Mutating a minibinder against a FecR domain protein

The target is a FecR domain-containing protein from Erythrobacteraceae: MQKIWLLVAALLAMVAQPAFANEIGRVKNVTSEGVNIIRAGDRIQATSGLQLFEGDIVETTRSGRVGITFIDDTRIAVAPGSRMIISRYSFDRARRTGASEMNVERGKVGVDSGQLSSTGNMRFRAGSSTLGVAGTHFIIEVDA

The starting design is a 63-residue minibinder: NHDPEEPRWTPIFLPDGRAILIAEFYDKNGNRVRFTFFLEPGPTVEPEIEHQGRTFRKTVKAQ

Predicted complex (target, then binder):
Amino acid sequence: MQKIWLLVAALLAMVAQPAFANEIGRVKNVTSEGVNIIRAGDRIQATSGLQLFEGDIVETTRSGRVGITFIDDTRIAVAPGSRMIISRYSFDRARRTGASEMNVERGKVGVDSGQLSSTGNMRFRAGSSTLGVAGTHFIIEVDA
Amino acid sequence: NHDPEEPRWTPIFLPDGRAILIAEFYDKNGNRVRFTFFLEPGPTVEPEIEHQGRTFRKTVKAQ
């Protein structure tokens, strides 16, 4: 019996994901289907706890929705029928410096800005337009 | 007539001193773009939108 628990512990340790230095955020609340992350051409089903990186594309179907928390504590809720590109993201928690650019190609996202908003370098692109930071709570909608 | 590239700004002031500011316009491809800002009472807020090299601002103070 004791050897079985040691094997289970080893298997659990093997599936544990190490922290990556380049992680920018994580998937939080997500529907069981209808949410994919596009990364370097690969389509990854989004699940709670999935690590996100600069360059990732968040894509939702009409039945999917997802919440994301970034390392600066920015929270983004991606509504059904949406596509958002994390074009640029950096944040240094110790220095409180960084920048971001999110491109909302279609659909709707709700933003609760974190520490990046105080840097003056937090930007959103919607269609051919760019929004600079203008408060802590806003919605971006693109009917493409 | 209204400049189609200029956002249509709609401020809504709530009884408790909060405000909602809506900016709506169409991009060069004809897609509707809408920004909705939720403003707490306090300092004046001036959202800035850059669209096709033009900058548009609206100053709003929630009370």

The site spans the target's strands and loops from Arg123 to Ala144. The binder's third strand pairs backbone to backbone with target His137, Ile139, Glu141 and Asp143, and its fourth with target Thr130 and Gly132. Each design is built on and compared with the best so far, called the reference. All structures and outcomes here are computed predictions, untested by experiment.

Does changing binder Phe35 to Met and Phe38 to His improve, impair or maintain binding? It is predicted to impair it severely. In the reference, these third-strand rings cover target side chains: Phe35 meets Ala126, Leu131 and Ile140, and Phe38 meets His137 and Ile139. The variant cannot be placed reliably on the target, and neither mutation can be blamed alone.

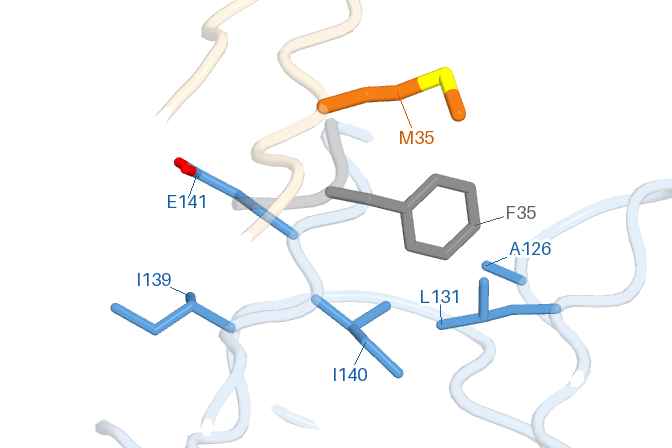
Phe35 to Met, overlaid on the earlier pose near target Ala126, Leu131 and Ile140, with the old side chain gray, the new orange and the target blue. The close-ups each come from a single predicted structure, whose polar contacts are dashed; a bond that most other predictions lack is treated as absent in the text.

Is it true that Phe38 to His alone makes a weaker binder? No, predicted binding barely shifts. Histidine keeps the backbone hydrogen bond and packing with target His137, though it loses Ile139. The previous drop therefore seems to come from Met35 or the combination. The reference stays.

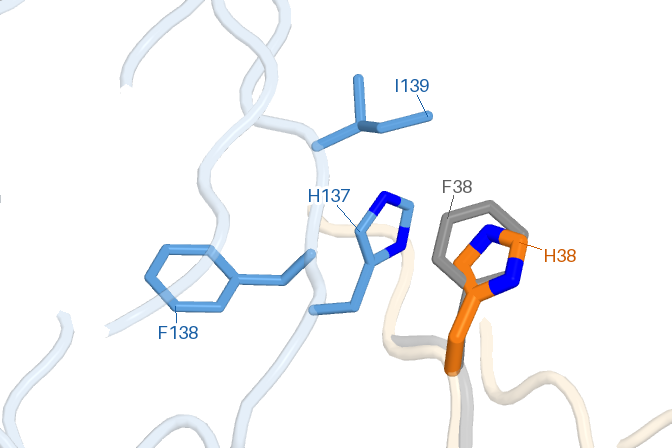
Phe38 to His beside target His137, Phe138 and Ile139.

Does Arg32 to Phe make the association less stable? No, the modelled association becomes more stable, and this design becomes the reference. This third-strand position gives up its salt bridge and packing with target Asp143 but keeps the backbone bond. Elsewhere, binder Asp27 settles against target Ser128 and bonds to its backbone, which may explain the gain.

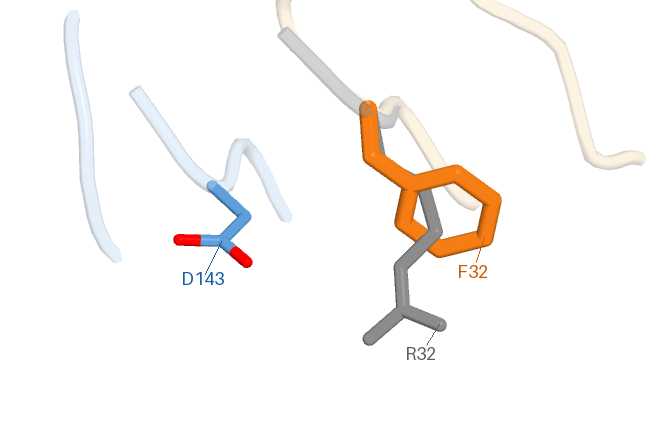
Arg32 to Phe beside target Asp143.

Is the Ile49 to Gln variant better, worse or the same as the reference? Far worse in the prediction, with no dependable bound arrangement. Ile49, on the fourth strand, only grazes target Thr130 and Leu131, so direct contacts explain little. A hydrophobic side chain may be needed here to support the binder's own fold.

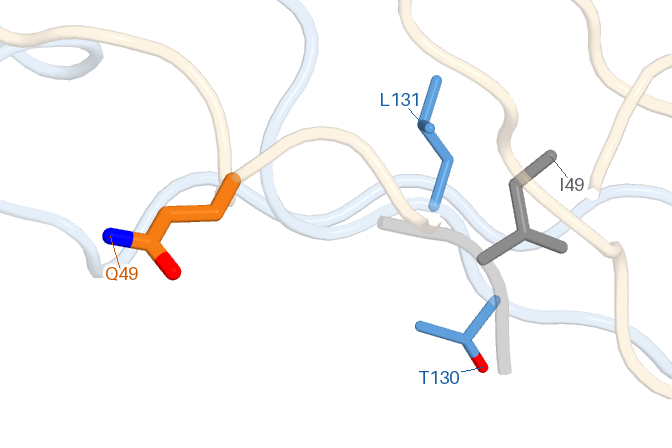
Ile49 to Gln, overlaid on the earlier pose near target Thr130 and Leu131.

Would you expect Asn29 to Asp with His51 to Asn to improve, impair or maintain binding? The pair is predicted to improve it, and both carry forward. Loop residue 29 now brushes target Ser128, while fourth-strand residue 51 trades a hydrogen bond to target Ser129 for packing. Binder Asp27 adds a hydrogen bond to Ser128, suggesting a better fit around these small polar residues.

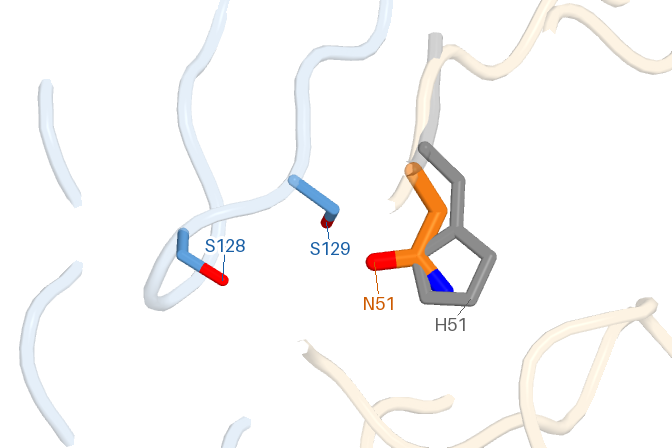
His51 to Asn beside target Ser128 and Ser129.

True or false: Pro43 to Gln weakens the binder? False, it is predicted to bind more strongly, and Gln43 joins the reference. The loop proline has no lasting target contact, whereas glutamine, which can donate hydrogen bonds, reaches the backbone of target Gly135. Binder Phe37 also gains contact with target Val133, and binder Phe38 and Val45 with Thr136, so this target loop appears more closely held.

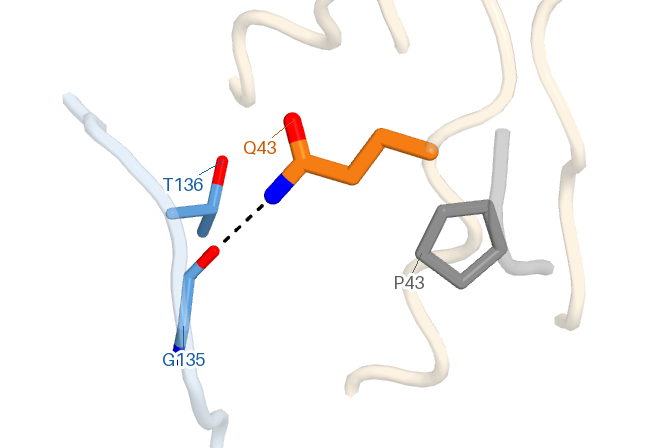
Pro43 to Gln beside target Gly135 and Thr136.

Does returning Asp29 to Asn destabilize the complex? No, computed stability is about the same, and Asp29 stays. Either residue only skims target Ser128. This suggests that Asn51 supplies most of the earlier pair's benefit.

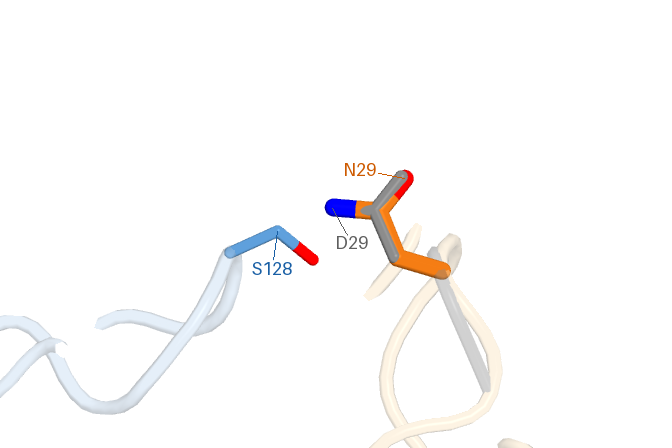
Asp29 to Asn beside target Ser128.

Is a design with Val33 to Trp and Phe38 to Leu better, worse or the same? Its predicted binding is much worse. Where valine makes only glancing contact, tryptophan presses against target Val104, Ala126, Gly127 and Ile140 through Val142. Leu38 keeps its backbone bonds but loses packing on target His137 and Ile139, and binder Asp27 lets go of Ser128. The bulky tryptophan may disturb the fit, though neither mutation is tested alone.

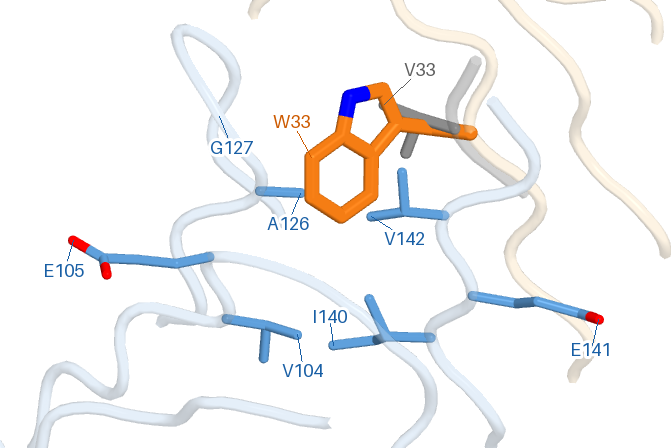
Val33 to Trp among target Val104, Ala126, Gly127, Ile140 and Val142.

Do Asp29 to Asn and Phe35 to Tyr together improve, impair or maintain binding? They are expected to maintain it, and neither is kept. Residue 29 remains marginal to the interface. Tyrosine preserves the ring's contacts with target Ala126, Leu131 and Ile140, and its added hydrogen bond to Ser129 brings no clear benefit.

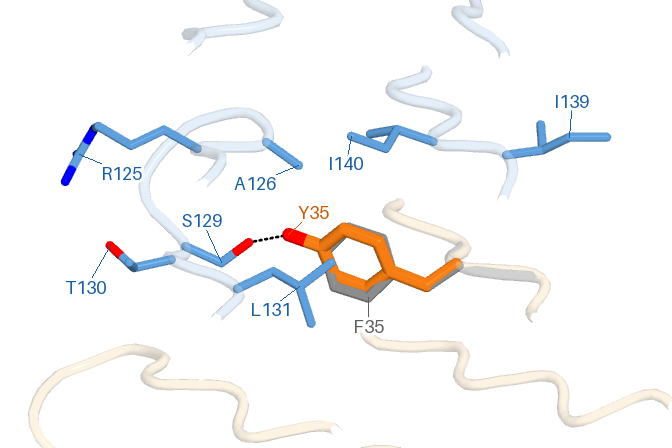
Phe35 to Tyr among target Ala126, Ser129, Leu131 and Ile140.

Is it true that Glu50 to Ala weakens binding? No, the prediction hardly moves, and the reference stands. This fourth-strand position bonds to target Thr130 through its backbone, which alanine does equally well.

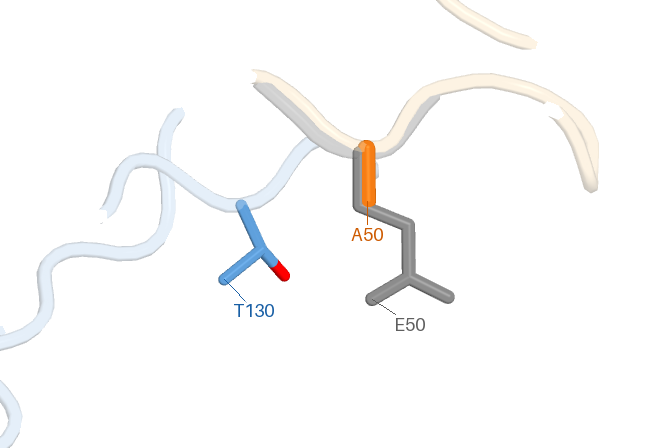
Glu50 to Ala beside target Thr130.

Does Phe35 to Leu make the association less stable? No, modelled stability is similar, and Phe35 stays. Leucine still reaches target Leu131 and Ile140, while binder Val33 takes over the contact with Ala126. An aromatic ring thus seems optional, which leaves the earlier drop with Met35 and His38 unexplained.

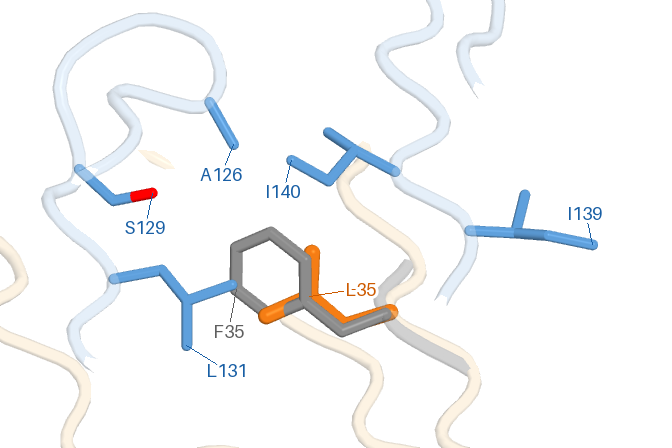
Phe35 to Leu among target Ala126, Leu131 and Ile140.

Is Pro47 to Val better, worse or the same for binding? The same, by prediction, so it is not adopted. Both loop residues sit at the fringe of target Leu131, Gly132 and Val133, and valine adds no firm contact.

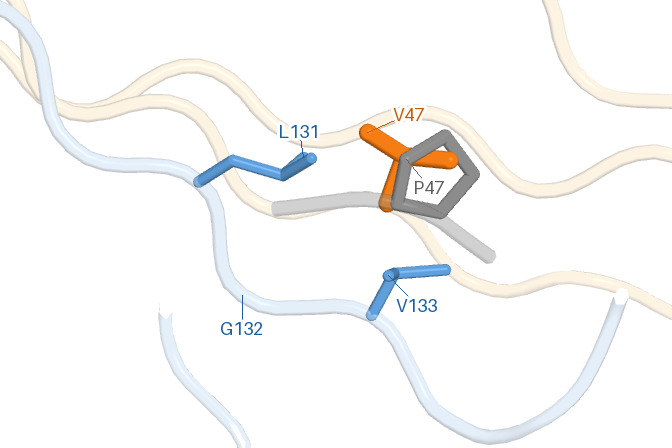
Pro47 to Val near target Leu131, Gly132 and Val133.

Will Ile22 to Leu with Lys28 to Ala improve, impair or maintain binding? The pair is predicted to maintain it, leaving the reference unchanged. Second-strand residue 22 has no consistent target contact either way. In the loop, Ala28 loses lysine's packing against target Ser128 but retains the backbone hydrogen bond, which may be enough.

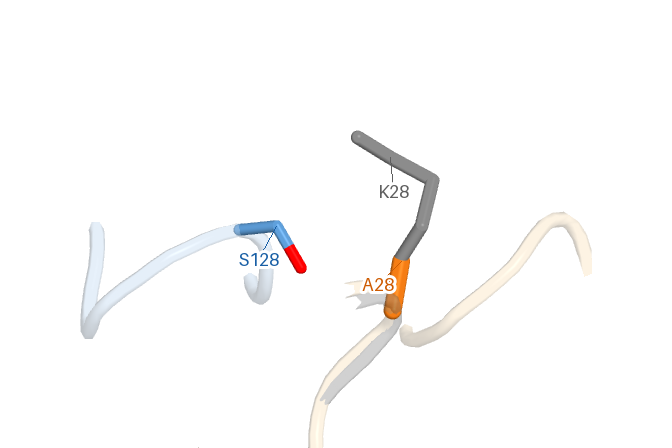
Lys28 to Ala beside target Ser128.

True or false: Val33 to Met makes a weaker binder? False, computed binding changes little, and Val33 stays. Flexible methionine rests against target Ala126 and Val142, while contact with target Ala144 passes from binder Asn31 to Phe32 and Arg34. A longer side chain apparently fits here without adding much.

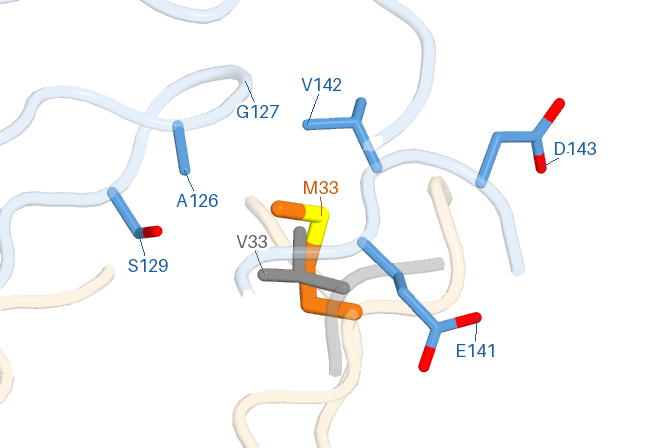
Val33 to Met near target Ala126 and Val142.

Do Lys28 to Met and Glu48 to Asp loosen the association? No, predicted stability is about level, and neither carries forward. Methionine reproduces lysine's packing and backbone bond with target Ser128. On the fourth strand, the shorter aspartate keeps the backbone pairing with target Gly132.

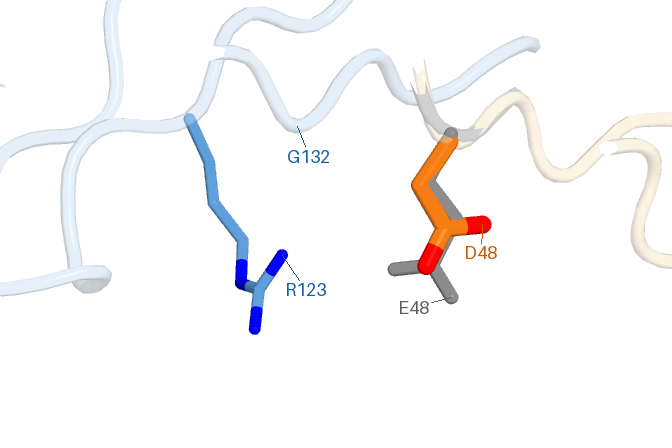
Glu48 to Asp near target Arg123 and Gly132.

Is the Asn31 to Leu variant better, worse or the same as the reference? It is predicted to bind about the same and is not kept. This third-strand residue moves from target Ala144 to Val142, seemingly an even exchange.

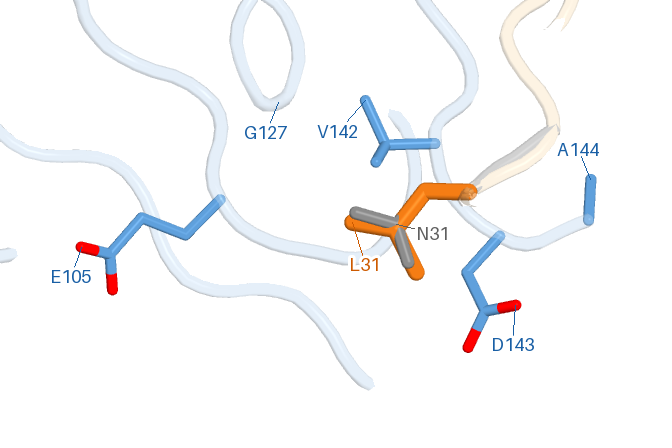
Asn31 to Leu near target Val142 and Ala144.

The best design overall combines Asn29 to Asp, Arg32 to Phe, Pro43 to Gln and His51 to Asn. Its interface is modelled with confidence, and it is predicted to bind far better than the start.

Its sequence is: NHDPEEPRWTPIFLPDGRAILIAEFYDKDGNFVRFTFFLEPGQTVEPEIENQGRTFRKTVKAQ

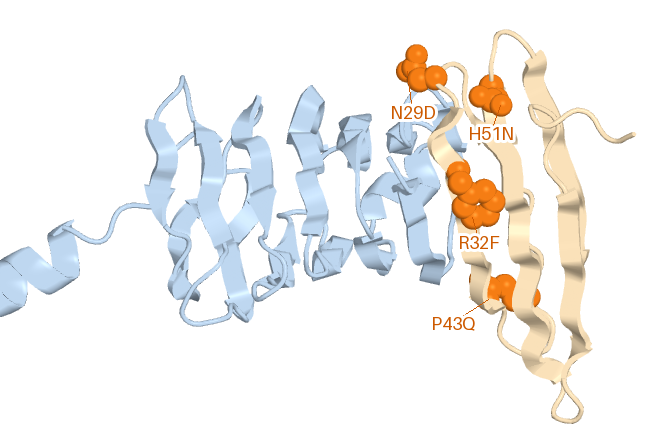
The final complex, with the target pale blue, the binder pale orange and side chains that differ from the start as orange spheres.

The predictions favor a binder that pairs with both target strands, through the backbones of binder residues 32, 34, 36 and 38 on one side and 48 and 50 on the other. They favor hydrophobic side chains over target Leu131, Phe138 and Ile140, supplied by binder Phe37 and by Phe, Tyr or Leu at 35. Phe outperforms Arg at 32 despite the lost salt bridge, while binder Arg34 keeps its bridge to target Glu141. Polar residues suit the edges: binder Asp27 and Asn51 at target Ser128 and Ser129, and binder Gln43 at target Gly135.

Binder positions 28, 29, 31, 47, 48 and 50 tolerate the substitutions tried. The predictions argue against Gln in place of Ile49, Met35 combined with His38, and Trp33 combined with Leu38. Extra contacts alone do not ensure better predicted binding, so preserve the strand pairing, the hydrophobic center and the hold on target Ser128 when adding them.